# Nanobody design against a dTTP/UTP pyrophosphatase

The target is a dTTP/UTP pyrophosphatase from Bacillota.

Target sequence: MIILASKSPRRRQLLSMMGLDFIVQTADIDETMDKSQTPAHEVAAVSARKAEKIAWEHPDDVIVSADTIVVIDGKILGKPKDEEDAARMLRLLSGRTHTVYTGLTVHADGESKTQVVGTDVTFRELTDAEIAAYIETKEPMDKAGSYGIQGYGSMFVSHLDGDYFCVMGLPVCTLAGMLRSAGVEILGQI

Starting nanobody, numbered sequentially along the chain: QVQLVESGGGVVQPGRSLRLSCAASGSSFELYGMGWYRQAPGKQRELVASINMEDGSTNYADSVKGRFTISRDNSKNTMYLQMNSLKPEDTAVYYCYARYILGYTPELLHLKSYWGQGTQVTVSS

All structures and binding outcomes here are computed predictions, not experimental measurements.

## 1. G33K/P106L

G33K in CDR1 and P106L in CDR3 reduce predicted binding relative to the template, the best design so far (here the starting nanobody). Gly33 grazes target Trp56, and Pro106 lightly touches target Ala40 and Val116. The variant has no reliable pose. Added bulk or altered loop geometry may be responsible, and the template stays.

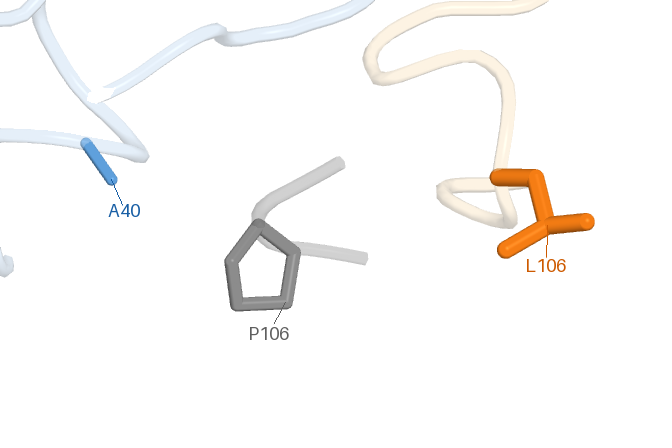
P106L near target Ala40, with the variant overlaid on the earlier pose (old side chain gray, new orange, target residues blue). Throughout, dashed lines are the polar contacts of just the one model drawn; the text goes by what most predictions agree on, which may be fewer bonds.

## 2. R99G

The CDR3 mutation R99G brings a predicted loss. Arg99 packs against target Glu52 and Trp56 and forms a salt bridge with Glu52. Glycine offers neither the reach nor the charge, which may explain why the variant cannot be placed with confidence. Arg99 is kept.

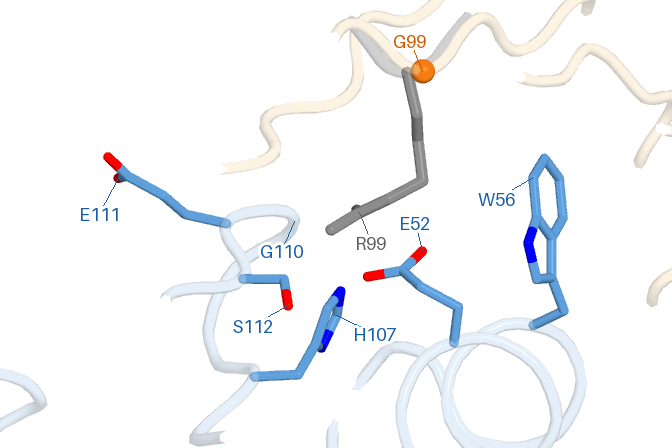
R99G with surrounding target residues, including Glu52 and Trp56.

## 3. E107Y

With E107Y in CDR3, predicted binding is improved. Glu107 only brushes the target strand at Thr114, Gln115 and Val116, whereas Tyr107 packs against Lys113 and Gln115, probably because its ring offers a broader surface. Binder Arg99 gains a hydrogen bond to target His107, although binder Tyr104 loses its hydrogen bond and packing with target His41. The variant becomes the template.

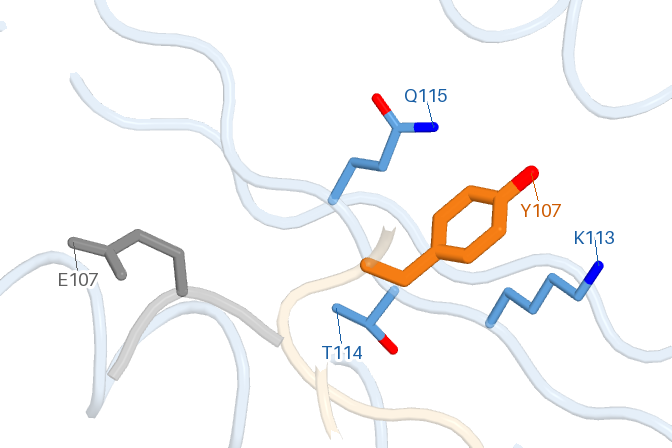
E107Y beside target Lys113, Thr114 and Gln115, with the old binder overlaid on the new pose.

## 4. Y32F/G35V

Two CDR1 mutations, Y32F and G35V, give a large predicted loss. In the template, Tyr32 rests against target Glu52 and Gly35 lies at the edge of target Trp56. No dependable pose emerges for the variant. Valine may crowd the tryptophan, but the missing tyrosine hydroxyl could also matter. Neither mutation is retained.

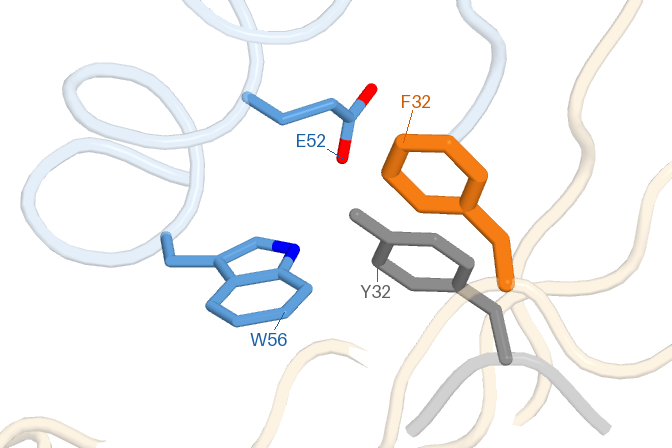
Y32F near target Glu52 and Trp56.

## 5. G35A/K112Y

Predicted binding is sharply reduced by G35A in CDR1 with K112Y in CDR3. The pair adds a methyl group near target Trp56 and removes the positive side chain lying against target Glu111. The variant's placement is too uncertain to show which change matters, and both are discarded.

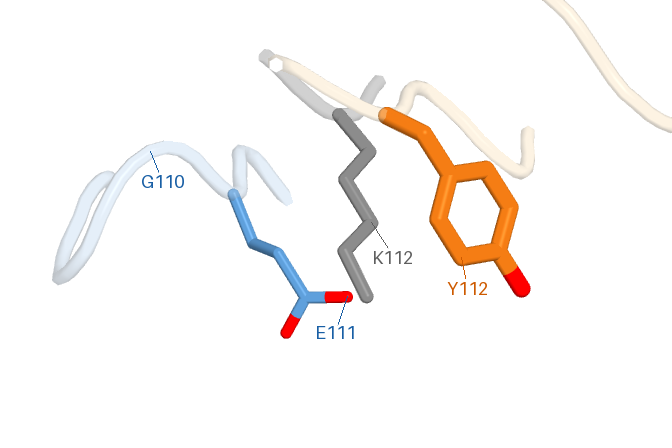
K112Y near target Gly110 and Glu111, with the variant overlaid on the earlier pose.

## 6. L111I

L111I in CDR3 yields a predicted gain and is carried forward. Like leucine, Ile111 packs against target Glu52 and makes a backbone hydrogen bond with target Ser112, though it no longer packs on that serine. Its β-branched side chain may favor the extended shape needed for strand pairing.

Elsewhere, binder Glu54 gains a salt bridge with target Arg49, and binder Tyr104 hydrogen-bonds to target His41 again. Binder Arg99 loses its bond to target His107, and binder Trp115 leaves target Pro59.

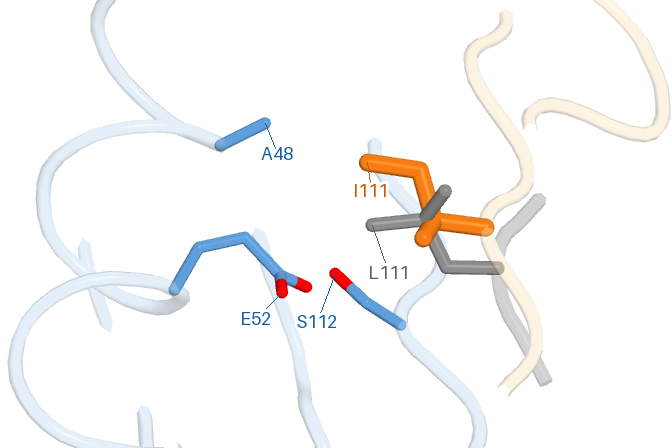
L111I among target Ala48, Glu52 and Ser112.

## 7. Y97M/Y107L

Combining Y97M and Y107L, both in CDR3, leaves predicted binding essentially unchanged. Met97 takes over the tyrosine's packing against target Trp56. In the template, Tyr107 now lies against target Ala40 and Val116; leucine keeps the packing and backbone hydrogen bond with Val116 but loses Ala40. The template stands.

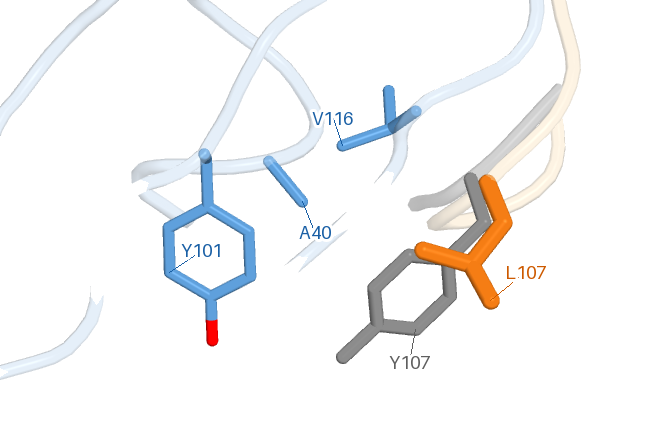
Y107L with target Ala40, Tyr101 and Val116.

## 8. R99N/H110K

A large predicted loss follows the CDR3 mutations R99N and H110K. Besides engaging target Glu52 and Trp56, Arg99 here hydrogen-bonds to the backbone of target Gly110. Binder His110 hydrogen-bonds to target Glu111 and packs against target Lys113. Asparagine may be too short, and the new lysine may be repelled by Lys113, but the variant has no trustworthy pose to confirm either idea. Both are dropped.

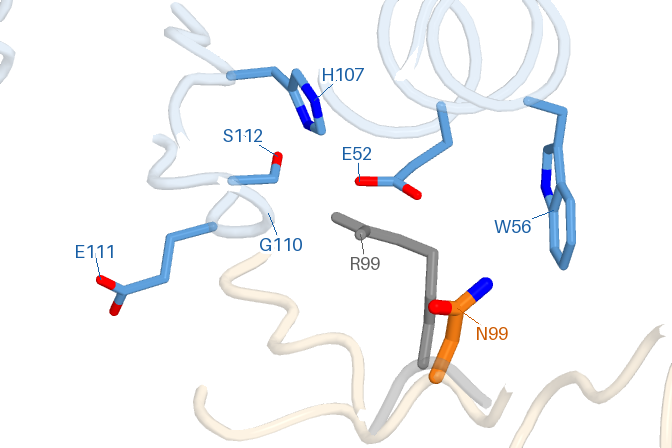
R99N near target Glu52, Trp56 and Gly110, with the variant overlaid on the earlier pose.

## 9. Y107L

On its own, Y107L in CDR3 reduces predicted binding. Leucine again holds target Val116 but loses Ala40, and a new hydrogen bond from binder Tyr104 to the backbone of target Ala45 does not compensate. The larger ring seems to cover this site better, so Tyr107 stays. The comparison with variant 7 suggests that Met97 offsets this loss there.

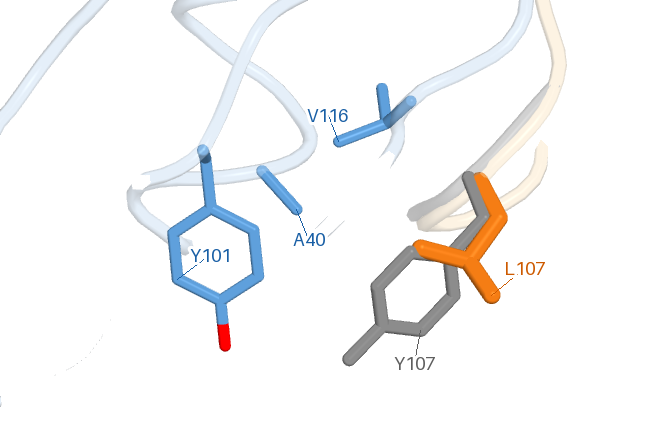
Y107L alone, with target Ala40, Tyr101 and Val116.

## 10. E54Y/Y104F

E54Y in CDR2 and Y104F in CDR3 together improve predicted binding, making a new template. Tyr54 packs against target Arg49 in place of the glutamate's salt bridge. Phe104 gives up the tyrosine's hydrogen bonds to target His41 but packs against both His41 and Ala45. Binder Asn52 also gains a hydrogen bond to target Trp56. Both mutations trade polar bonds for packing, and neither can be credited separately.

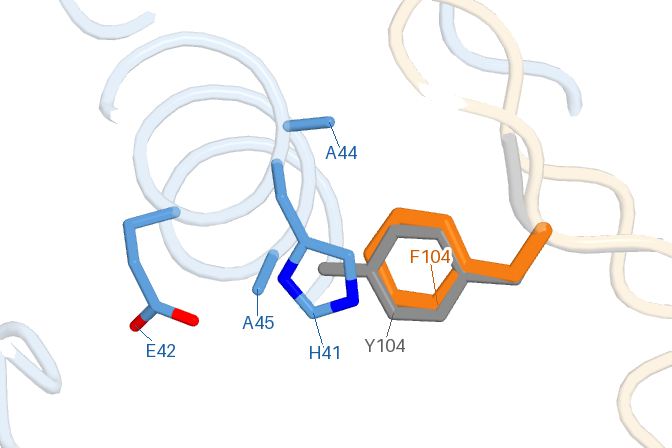
Y104F beside target His41, Glu42, Ala44 and Ala45.

## 11. K112R

Predicted binding is effectively unchanged by K112R in CDR3. Arginine preserves the lysine's packing against target Glu111 and adds a salt bridge. Such pairings can be worth little when water competes for the charges, which may be the case here. Lys112 remains.

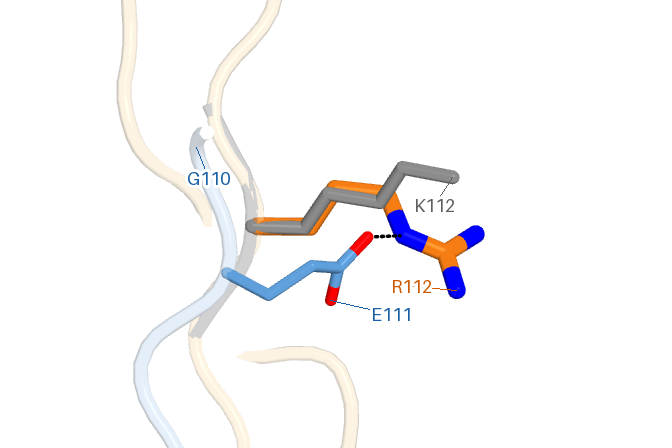
K112R next to target Gly110 and Glu111.

## 12. G35Q/S113A

G35Q in CDR1 with S113A in CDR3 causes a large predicted loss. Gln35 presses against target Trp56, while binder Tyr37 and Tyr97 lose their packing on that ring and binder Asn52 loses its hydrogen bond to it. Glutamine seems to take space the tryptophan needs. However, Ala113 also lacks the serine's side-chain hydrogen bond to the backbone of target Gly110, so the cause may be shared. The template is retained.

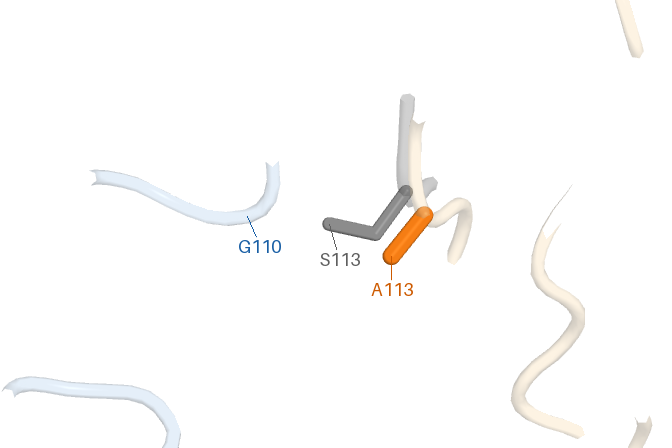
S113A beside target Gly110.

## 13. R99Y

With R99Y in CDR3, predicted binding is greatly reduced. Tyrosine still packs against target Trp56 but loses the arginine's contact with target Glu52. Binder Tyr37, Asn52 and Tyr54 also lose contacts with target Pro59, Trp56 and Arg49, respectively. A rigid, neutral ring appears to be a poor substitute for a flexible cation beside this glutamate, and Arg99 stays.

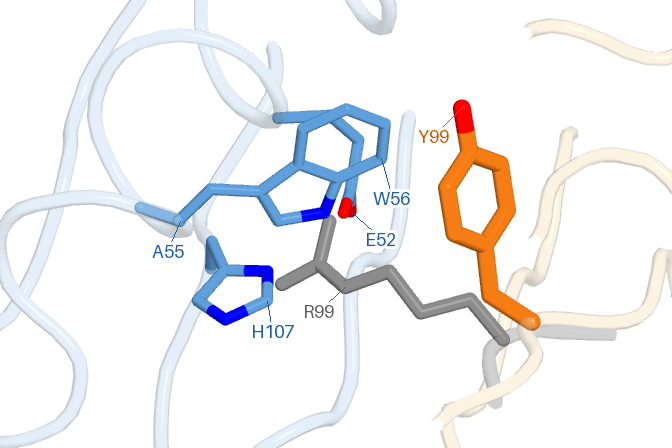
R99Y among target Glu52, Ala55, Trp56 and His107.

## 14. N52D

The CDR2 mutation N52D produces a predicted gain. Aspartate keeps the asparagine's hydrogen bond to target Trp56 and adds a salt bridge with target Lys53. The likely advantage is a complementary charge with almost no change in shape. Binder Lys112 also gains a salt bridge with target Glu111, while binder Ser113 stops packing against target Gly110. This variant is the new template.

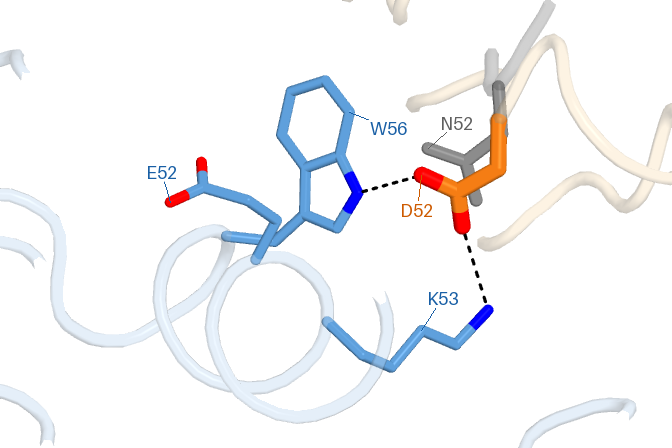
N52D with target Glu52, Lys53 and Trp56.

## 15. R99W/H110Q

Pairing R99W with H110Q in CDR3 sharply reduces predicted binding. Arg99 in the template packs against target Glu52 and Trp56 and holds Glu52 through a salt bridge and a hydrogen bond to its backbone. Binder His110 spans target Glu111 and Lys113. The variant's pose is unresolved. Losing arginine fits the earlier results, though Gln110 may contribute, and neither mutation is kept.

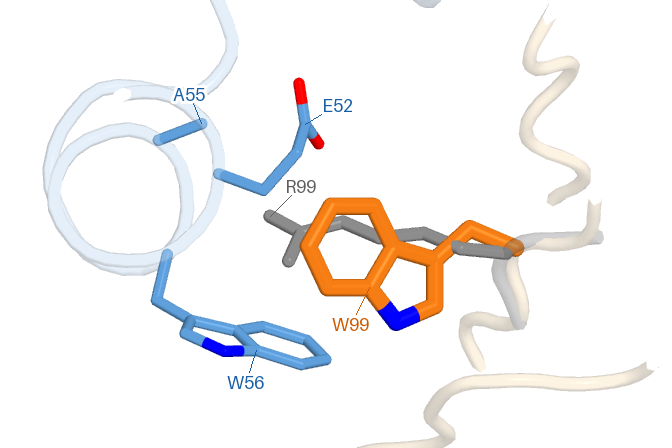
R99W near target Glu52, Ala55 and Trp56, with the variant overlaid on the earlier pose.

## 16. Y54R

Y54R in CDR2 leads to a large predicted loss and is set aside. Tyr54 packs against target Asp30 and Arg49 and hydrogen-bonds to the backbone of target Thr32. Arginine makes no lasting contact, perhaps because Arg49 repels it. Nearby, binder Asp52 loses its bonds to target Lys53 and Trp56.

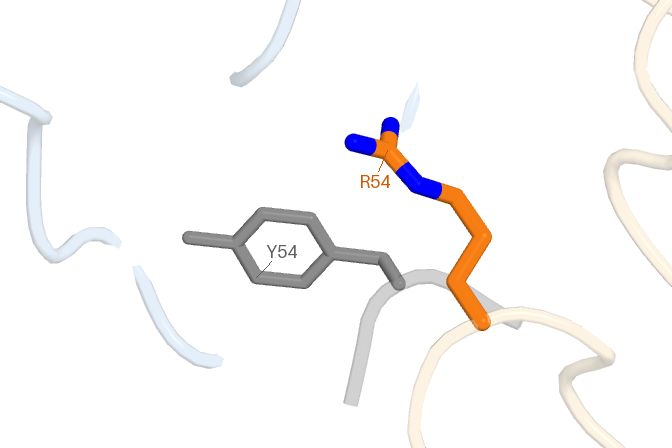
Y54R with the old binder overlaid on the new pose, and no target residue close enough to draw.

## 17. F104R

F104R in CDR3 leaves predicted binding about the same. Phe104 lies against target His41, Ala44 and Ala45. Arginine loses the alanines but packs against and hydrogen-bonds to His41, while binder Leu109 leaves target Ala48. The polar bond may balance the lost packing. The template keeps Phe104.

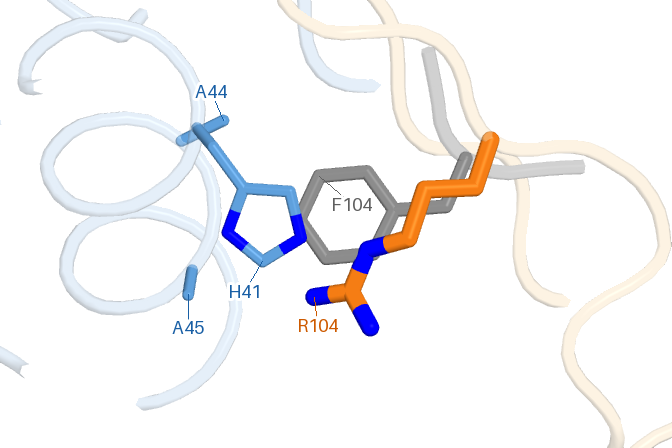
F104R with target His41, Ala44 and Ala45.

## 18. Y54F/Y97D

Predicted binding is reduced by Y54F in CDR2 with Y97D in CDR3. Phe54 still packs against target Arg49 but loses Asp30 and the hydrogen bond to Thr32. Asp97, short and charged, scarcely reaches target Trp56, where tyrosine packs. Either change could explain the loss, and neither is adopted.

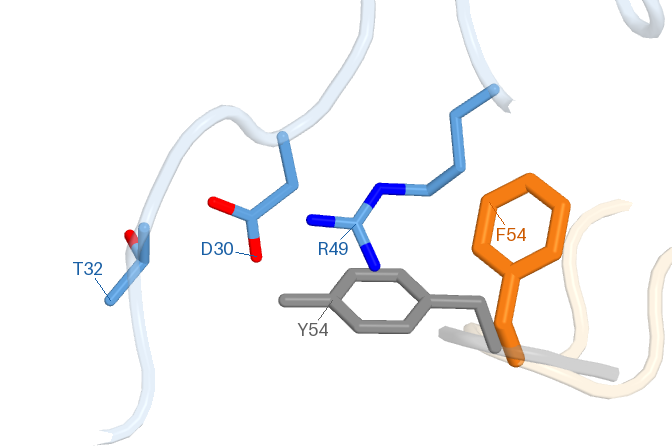
Y54F with target Asp30, Thr32 and Arg49.

## What the target wants from a binder

The best design is variant 14, which carries N52D/E54Y/Y104F/E107Y/L111I. Its predicted binding is greatly improved over the start, and its interface is modelled with confidence.

Final sequence: QVQLVESGGGVVQPGRSLRLSCAASGSSFELYGMGWYRQAPGKQRELVASIDMYDGSTNYADSVKGRFTISRDNSKNTMYLQMNSLKPEDTAVYYCYARYILGFTPYLLHIKSYWGQGTQVTVSS

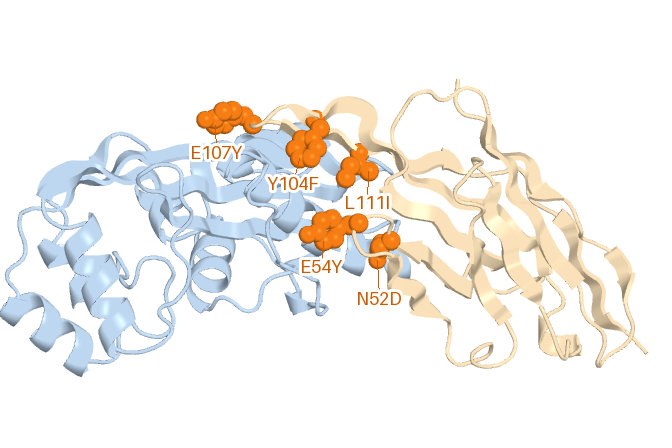
The final complex, with the target pale blue, the binder pale orange and side chains that differ from the start as orange spheres.

The predictions favor enclosing target Trp56 with binder Tyr37, Leu47, Ser50, Tyr97 and Arg99. Arg99 also pairs with target Glu52, and every variant replacing it fares worse. In CDR2, they favor aspartate at 52 to meet target Lys53, and tyrosine at 54 to lie against target Arg49 and reach Thr32.

CDR3 runs along the target's strand and adjoining loop, with backbone hydrogen bonds from binder residues 107, 109, 111 and 113 to target Val116, Thr114, Ser112 and Gly110. Here the predictions prefer tyrosine at 107 and isoleucine at 111. Binder position 112 accepts lysine or arginine opposite target Glu111, and position 104 accepts phenylalanine or arginine against target His41.

The predictions argue against removing Arg99 or placing arginine at 54. They also caution against enlarging binder Gly35, replacing His110 or putting aspartate at 97, although those changes appear only alongside other mutations.